Nanobody variants against a phage helix-turn-helix protein

The target was a helix-turn-helix DNA binding domain protein from Caudoviricetes, the tailed phages. Its sequence, possibly a single domain of the full protein, was: MSEFKLNIRTGNDAFTDPNEQSSDYARNQEIARILRKAADYIAEYGVGHQTLSILDQNGNRVGGYKLEES

The binding site combined a helix (Arg33 to Tyr45), the following loop (Gly46 to Thr51) and a strand (Leu52 to Leu55), together with Gln57 and Tyr65.

The starting nanobody was: EVQLVESGGRLVRTGGSLRLSCAASGYSISGFGMGWFRQAPGKEREVVAAISRSGGSTWYADSVKGRFTISRDNAKNTVYLQMNSLKPEDTAVYYCARIVPIVDSGEPTFEADYWGQGTQVTVSS

Predicted structure:
Amino acid sequence: MSEFKLNIRTGNDAFTDPNEQSSDYARNQEIARILRKAADYIAEYGVGHQTLSILDQNGNRVGGYKLEES
Amino acid sequence: EVQLVESGGRLVRTGGSLRLSCAASGYSISGFGMGWFRQAPGKEREVVAAISRSGGSTWYADSVKGRFTISRDNAKNTVYLQMNSLKPEDTAVYYCARIVPIVDSGEPTFEADYWGQGTQVTVSS
Repeated sequence: MSEFKLNIRTGNDAFTDPNEQSSDYARNQEIARILRKAADYIAEYGVGHQTLSILDQNGNRVGGYKLEES
Repeated sequence: EVQLVESGGRLVRTGGSLRLSCAASGYSISGFGMGWFRQAPGKEREVVAAISRSGGSTWYADSVKGRFTISRDNAKNTVYLQMNSLKPEDTAVYYCARIVPIVDSGEPTFEADYWGQGTQVTVSS
């Protein structure tokens, strides 16, 4: 059985807005940016079985995505 | 099994041209991005060119822009690298690869999950 998996760790500064009491909006926007870019890359280049890196807007690795076979 | 087999590398003079071929077997390249990397002696592998699965998008390292052209023929399961205006610094082993970009905020950086054996290109002064 094949599964597509994607994980994002959201606990660093790329997912926050220091000028707001709540970071919900900033977190949601960064997640959305990552997902839009991943979707475009999957459509353009495909997805393989090795974990492919996800970087946040500050260049830190926060996760990855891959196609798993079971 | 997946195999990528490069061919066409040889000795050429500065200013010459060379076309590399990469024949894939064990999968259809039509579903994946493909690319060329090179490794000069004592240096790390670097991405030279990348092409999307359909051929609609291409990417080139600054050192080869305007001189190298990547192309693909999905019906032949083959990727090509046309190299023109060759310089001694282009001397390297050239590798075909199945590639994907890293998800980031800037210019794409490419990873590879299958590699060929390489073909030697030597450019004499």

Residues are numbered sequentially along each chain, without an antibody scheme. All structures and binding effects described here were predicted by computation, and none was measured. Each trial was built on and compared with the template, the best design up to that point, which at first was the starting nanobody.

Trial 1, Arg98→Phe + Ile102→Leu, was predicted to weaken binding. In the binder's CDR3, Arg98 had only grazed target Gly48, while Ile102 had rested on Ser53 and Leu55 of the target strand. The variant could not be placed reliably on the target, and neither mutation could be blamed alone.

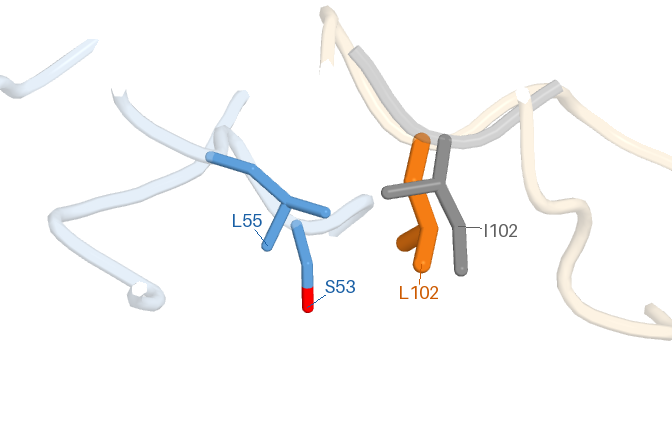
Ile102→Leu is shown beside target Ser53 and Leu55, with the old side chain gray, the new one orange and the target's residues blue. Throughout, dashed lines are the polar contacts of just the one model drawn; the text follows the consensus of the predictions, so the two can differ.

Trial 2, Arg53→Glu + Ile99→Gln, was inferior by the score. Arg53 in CDR2 had hydrogen-bonded to the backbone of target Ala43 and lain against Glu44, and Ile99 in CDR3 had contacted target Tyr45. The new contacts were uncertain, but an acid near target Glu44 may have been repelled, and glutamine may have suited the tyrosine ring less well.

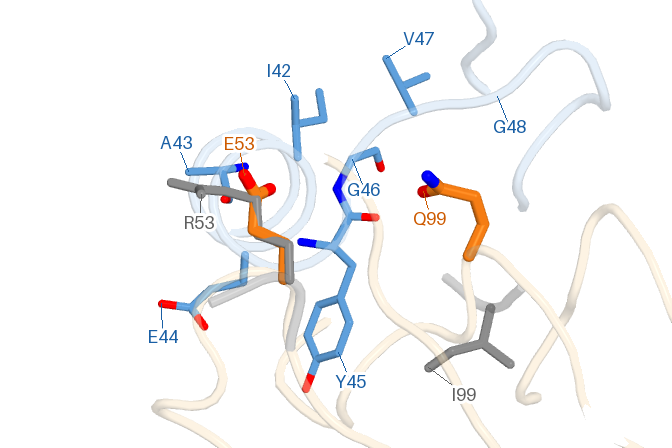
Arg53→Glu + Ile99→Gln is laid onto the template's pose, alongside target residues Ile42 to Gly48.

In trial 3, Phe110→Val was predicted to weaken binding. This CDR3 phenylalanine had packed against target Tyr45. No dependable pose emerged for the variant, but the shorter valine probably could not replace the contact between the aromatic rings.

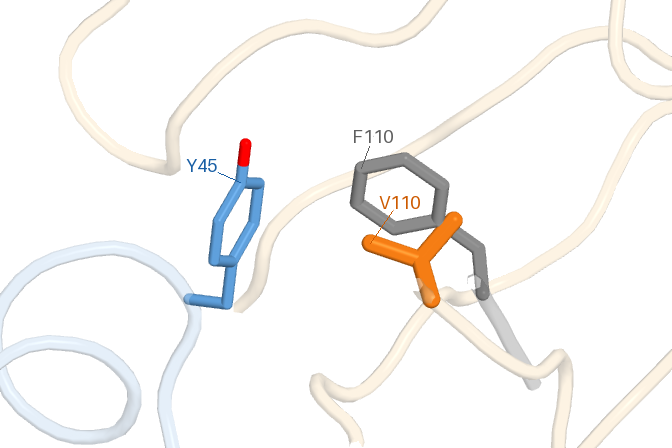
Phe110→Val is shown next to target Tyr45.

Trial 4 combined Pro101→Leu + Phe110→Leu and scored as inferior to the template. Binder Pro101 had sat against target Tyr41 and Tyr45, sharing the latter with binder Phe110. Losing either the proline's rigidity or the aromatic ring could have been responsible, though the leucines' positions were unresolved.

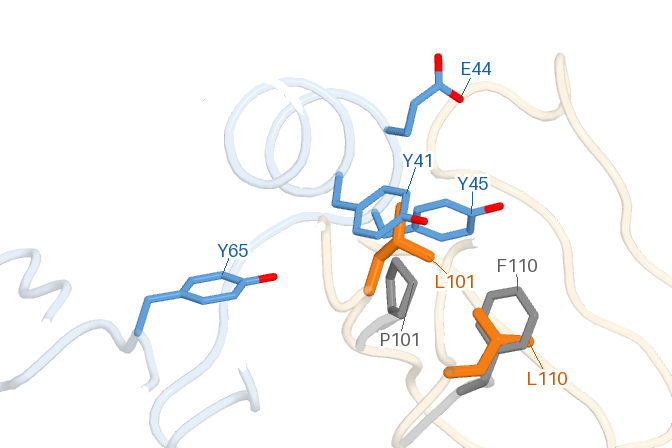
Pro101→Leu + Phe110→Leu is overlaid on the template's pose, near target Tyr41, Glu44, Tyr45 and Tyr65.

Pro108→Val, in trial 5, left predicted binding about the same and was not kept. This CDR3 proline had only brushed target Tyr41. The valine's contacts were uncertain, but the result was consistent with a peripheral position.

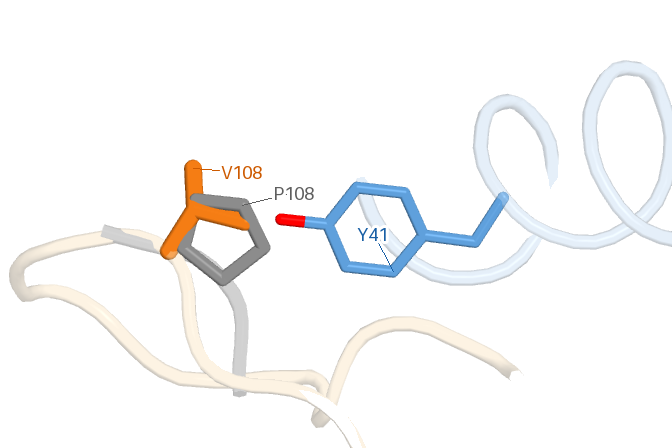
Pro108→Val is shown with target Tyr41.

Trial 6, Ser105→Ile + Glu111→Met, scored about level with the template, which stayed in place. In CDR3, Ser105 had lain against target Gln57, and Glu111 had made marginal contact with target Thr51, Leu52 and Ser53. Hydrophobic replacements brought no net gain, and there was no trustworthy pose to show why.

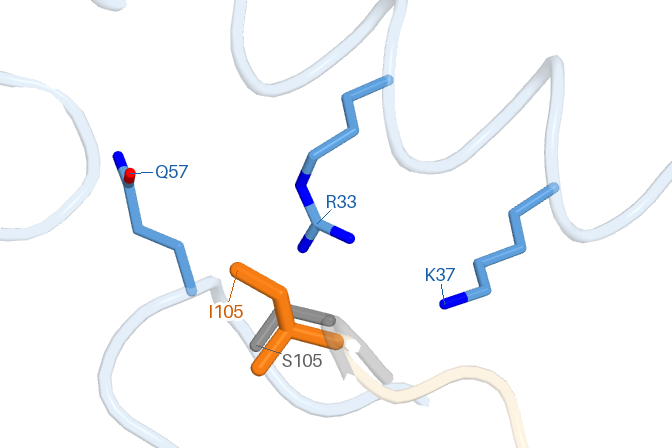
Ser105→Ile appears with target Arg33, Lys37 and Gln57.

Trial 7, Phe110→Leu + Glu111→Asp, was predicted to weaken binding. It removed the binder's ring from target Tyr45 and shortened the acid near the target strand, leaving the new contacts unclear. The mutations were not separated, but the outcome agreed with trials 3 and 4 in suggesting that aliphatic residues were poor substitutes for Phe110.

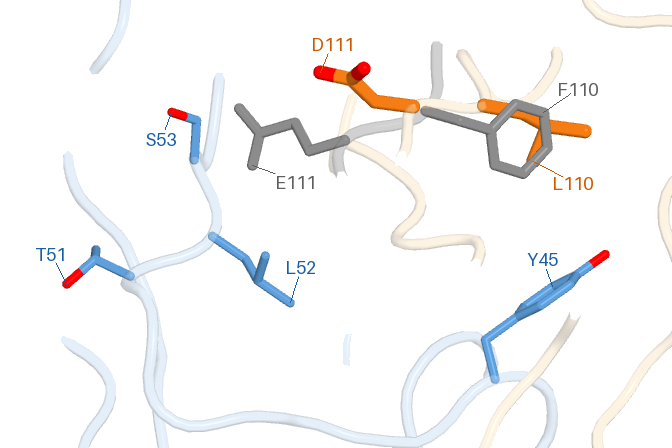
Phe110→Leu + Glu111→Asp is shown with target Tyr45, Thr51, Leu52 and Ser53.

With Gly33→Tyr, trial 8 was inferior by the score. Gly33 in CDR1 had formed a main-chain hydrogen bond with the backbone of target Tyr45. Such a close approach probably left little room for a bulky ring, although the variant's placement was unreliable.

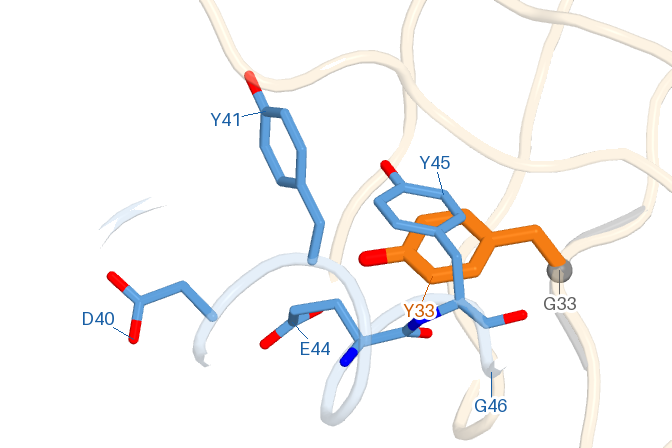
Gly33→Tyr is laid onto the template's pose, near target Tyr41, Glu44, Tyr45 and Gly46.

Trial 9, Arg53→Leu + Asp104→Gln, was predicted to strengthen binding and became the template. Binder Leu53 gave up the arginine's hydrogen bond to target Ala43, kept the backbone bond and packing with Glu44, and added contact with Tyr45. In CDR3, Gln104 lost the aspartate's salt bridge to target Lys37 and its main-chain bond to Arg33, while retaining the main-chain bond to Lys37 and contact with Leu55. Nonpolar packing on the tyrosine may have outweighed the lost polar interactions, but neither mutation was tested alone.

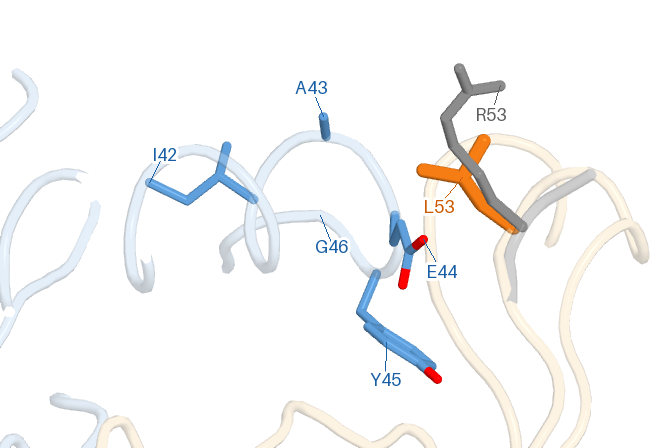
Arg53→Leu is shown with target residues Ile42 to Gly46.

In trial 10, Asp113→Asn made no appreciable difference to the score and was not carried forward. Asp113 in CDR3 had bonded to target Gln50 through its backbone, whereas asparagine used its side chain, and both packed against that residue. Elsewhere, binder Ile99 lost its packing on target Tyr45. The negative charge at position 113 appeared dispensable.

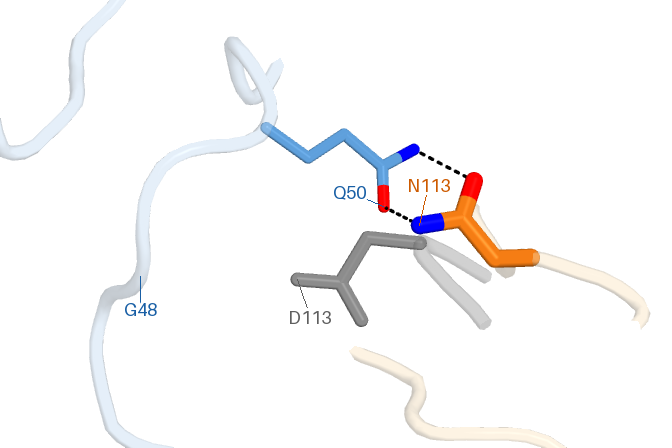
Asp113→Asn appears beside target Gly48 and Gln50.

Trial 11, Ile102→Tyr + Gln104→Asp, was predicted to weaken binding. Both binder positions had touched target Leu55, with Ile102 also covering Ser53, and the variant gave no reliable pose. Tyrosine may have been too large for that strand surface, or the return to aspartate may have undone part of the gain in trial 9.

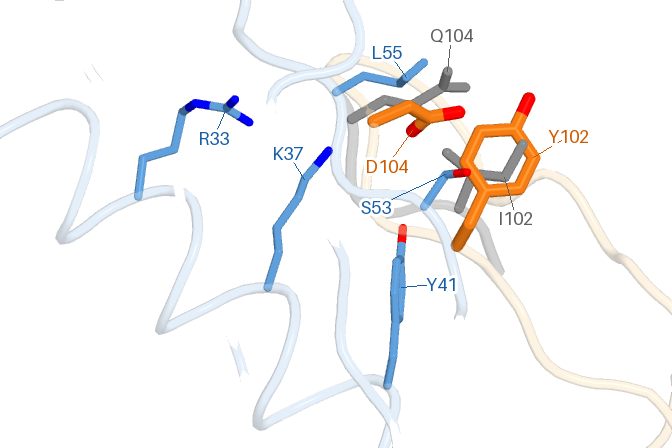
Ile102→Tyr + Gln104→Asp is shown among target Arg33, Lys37, Tyr41, Ser53 and Leu55.

Phe32→Val + Pro101→Ile, in trial 12, scored as inferior. Phe32 in CDR1 had lightly touched target Tyr45, Val47 and Gly48, while binder Pro101 had leaned on target Tyr41 and Tyr45. The new contacts could not be established. As in trial 4, the proline may have been needed to shape CDR3, but again a second mutation accompanied its loss.

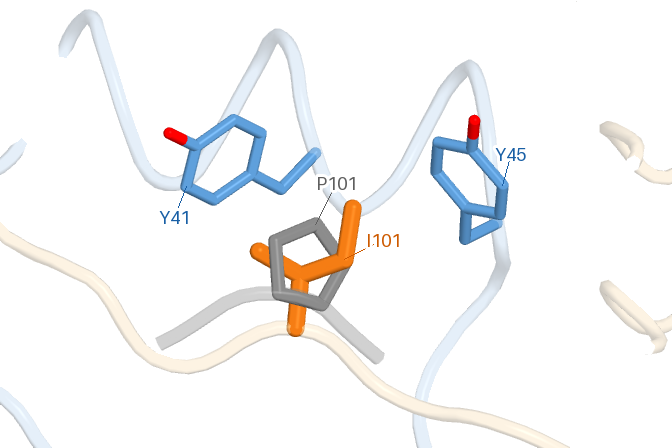
Pro101→Ile is shown against target Tyr41 and Tyr45.

Trial 13, Ile51→Phe + Ser105→Arg, was predicted to weaken binding greatly. Ile51 in CDR2 had scarcely reached target Tyr45, and in this template binder Ser105 hydrogen-bonded to the backbone of target Gln57. With no credible pose, the causes remained conjecture: phenylalanine might have disturbed the nanobody's own packing, or arginine might have been repelled by target Arg33 and Lys37.

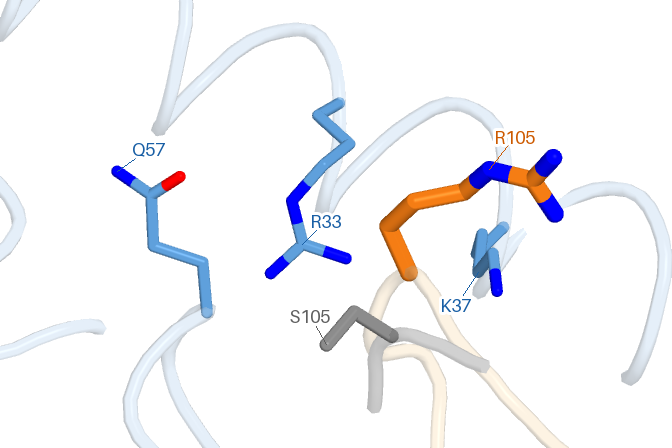
Ser105→Arg is overlaid on the template's pose, with target Arg33, Lys37 and Gln57.

Trial 14 paired Ile51→Phe + Ile102→Asn and was far inferior by the score. A polar side chain replaced the hydrophobic one that had covered target Ser53 and Leu55, and the resulting geometry was uncertain. The large losses here and in trial 13 cast suspicion on the shared binder Phe51 without isolating it.

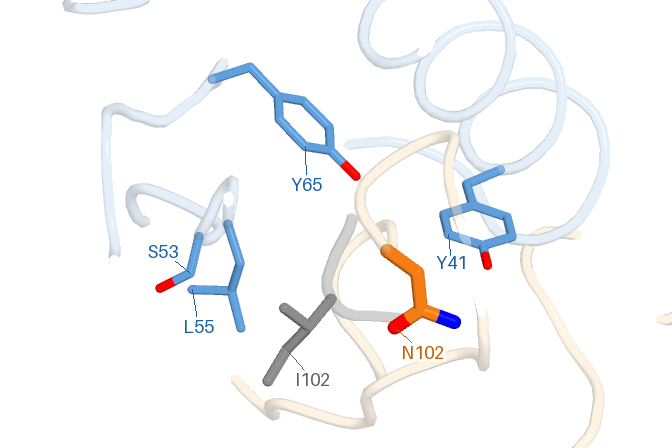
Ile102→Asn is laid onto the template's pose, with target Tyr41, Ser53, Leu55 and Tyr65.

In trial 15, Val100→Ser was predicted to strengthen binding greatly, and the variant became the template. This CDR3 serine lay against target Leu52, as the valine had. The added packing came elsewhere: binder Phe32 on target Val47, binder Ser105 on target Gln57, and binder Glu111 on target Leu52. The gain belonged to this lone mutation, and a plausible reading was that a smaller, more polar side chain let the surrounding loops settle closer to the target.

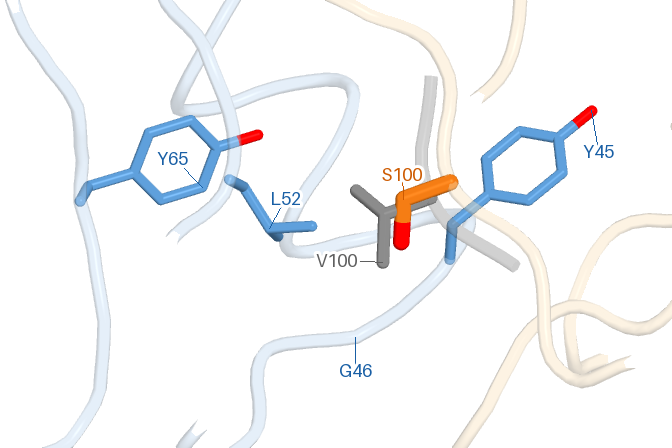
Val100→Ser is shown with target Tyr45, Gly46, Leu52 and Tyr65.

Trial 16, Ile99→Val + Ile102→Val, was superior by the score, and both mutations entered the template. Binder Val102 preserved the packing on target Ser53 and Leu55, but Val99 only skimmed target Tyr45, and binder Ser105 no longer packed against target Gln57. These contacts did not explain the improvement. Unlike the leucine, tyrosine and asparagine tried at position 102, valine kept isoleucine's β-branching, which may have suited an extended backbone beside the target strand.

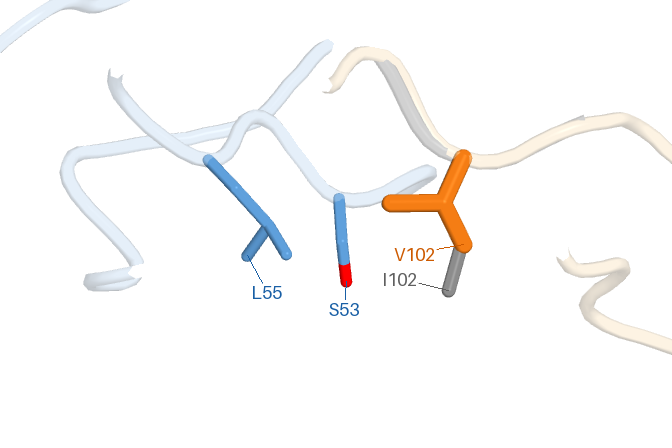
Ile102→Val appears beside target Ser53 and Leu55.

For trial 17, Gly33→Pro + Ser52→Tyr, the prediction was much weaker binding. Binder Gly33 had bonded to the backbone of target Tyr45, and Ser52 in CDR2 had fitted against target Glu44 and Tyr45. The variant could not be positioned with confidence. Proline restricts the backbone and lacks an amide hydrogen, and tyrosine is much larger than serine, so either could have spoiled this close fit.

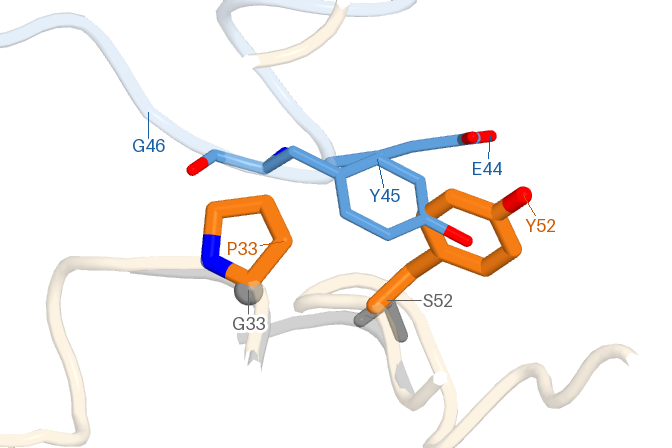
Gly33→Pro + Ser52→Tyr is overlaid on the template's pose, beside target Glu44, Tyr45 and Gly46.

Trial 18, Ser52→Met + Val103→Trp, scored as far inferior to the template. Binder Val103 had occupied a pocket between the target's helix and strands, lined by Ile34, Lys37, Ala38, Tyr41, Ile54 and Tyr65, while its backbone paired with target Ser53 and Leu55. No reliable pose was obtained. Tryptophan probably overfilled the pocket, although methionine could also have crowded target Glu44 and Tyr45.

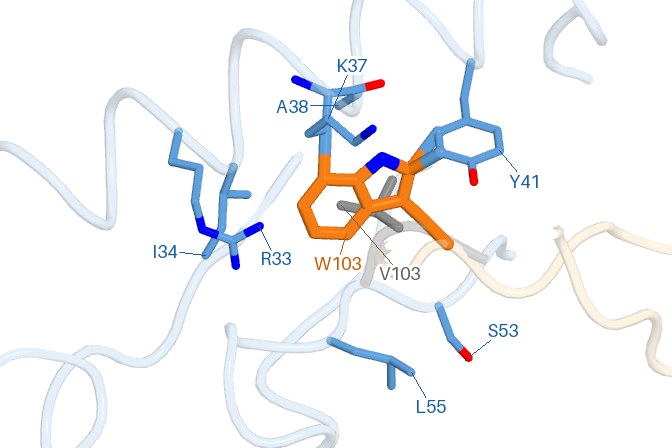
Val103→Trp is shown among target Arg33, Ile34, Lys37, Ala38, Tyr41, Ser53 and Leu55.

The best design overall came from trial 16 and carried Arg53→Leu + Ile99→Val + Val100→Ser + Ile102→Val + Asp104→Gln. It was far superior to the starting nanobody by the score, and its interface was predicted with moderate confidence. Its sequence was: EVQLVESGGRLVRTGGSLRLSCAASGYSISGFGMGWFRQAPGKEREVVAAISLSGGSTWYADSVKGRFTISRDNAKNTVYLQMNSLKPEDTAVYYCARVSPVVQSGEPTFEADYWGQGTQVTVSS

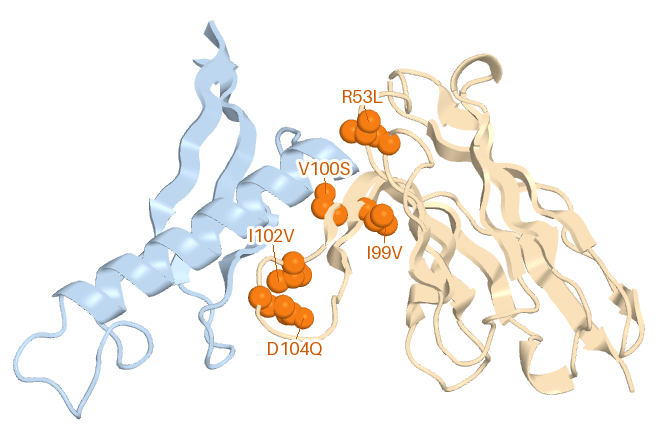
The whole final complex is shown with the target pale blue, the binder pale orange and the side chains that differ from the start as orange spheres.

Taken together, the predictions favored a CDR3 that paired with the target strand and placed a compact hydrophobic residue, Val103, in the pocket beside the helix. Around it, the best binder had a small serine at position 100, the clearest individual gain, along with proline at 101 and a β-branched residue at 102. Its polar contacts ran from binder Gln104 to target Lys37, from binder Ser105 to target Gln57, and from binder Glu111 to target Ser53, with no apparent need for a salt bridge to Lys37.

The other center of the modelled interface was target Tyr45, where the predictions favored an aromatic binder residue at 110 and glycine at 33. Less certainly, because the evidence came from paired mutations, they favored a small residue at 52 and a nonpolar one at 53. They argued against losing the ring at 110 or adding bulk at 33 and, with the same caution about pairs, against replacing Pro101, placing an acid at 53, or putting large side chains at 51, 52, 102 or 103.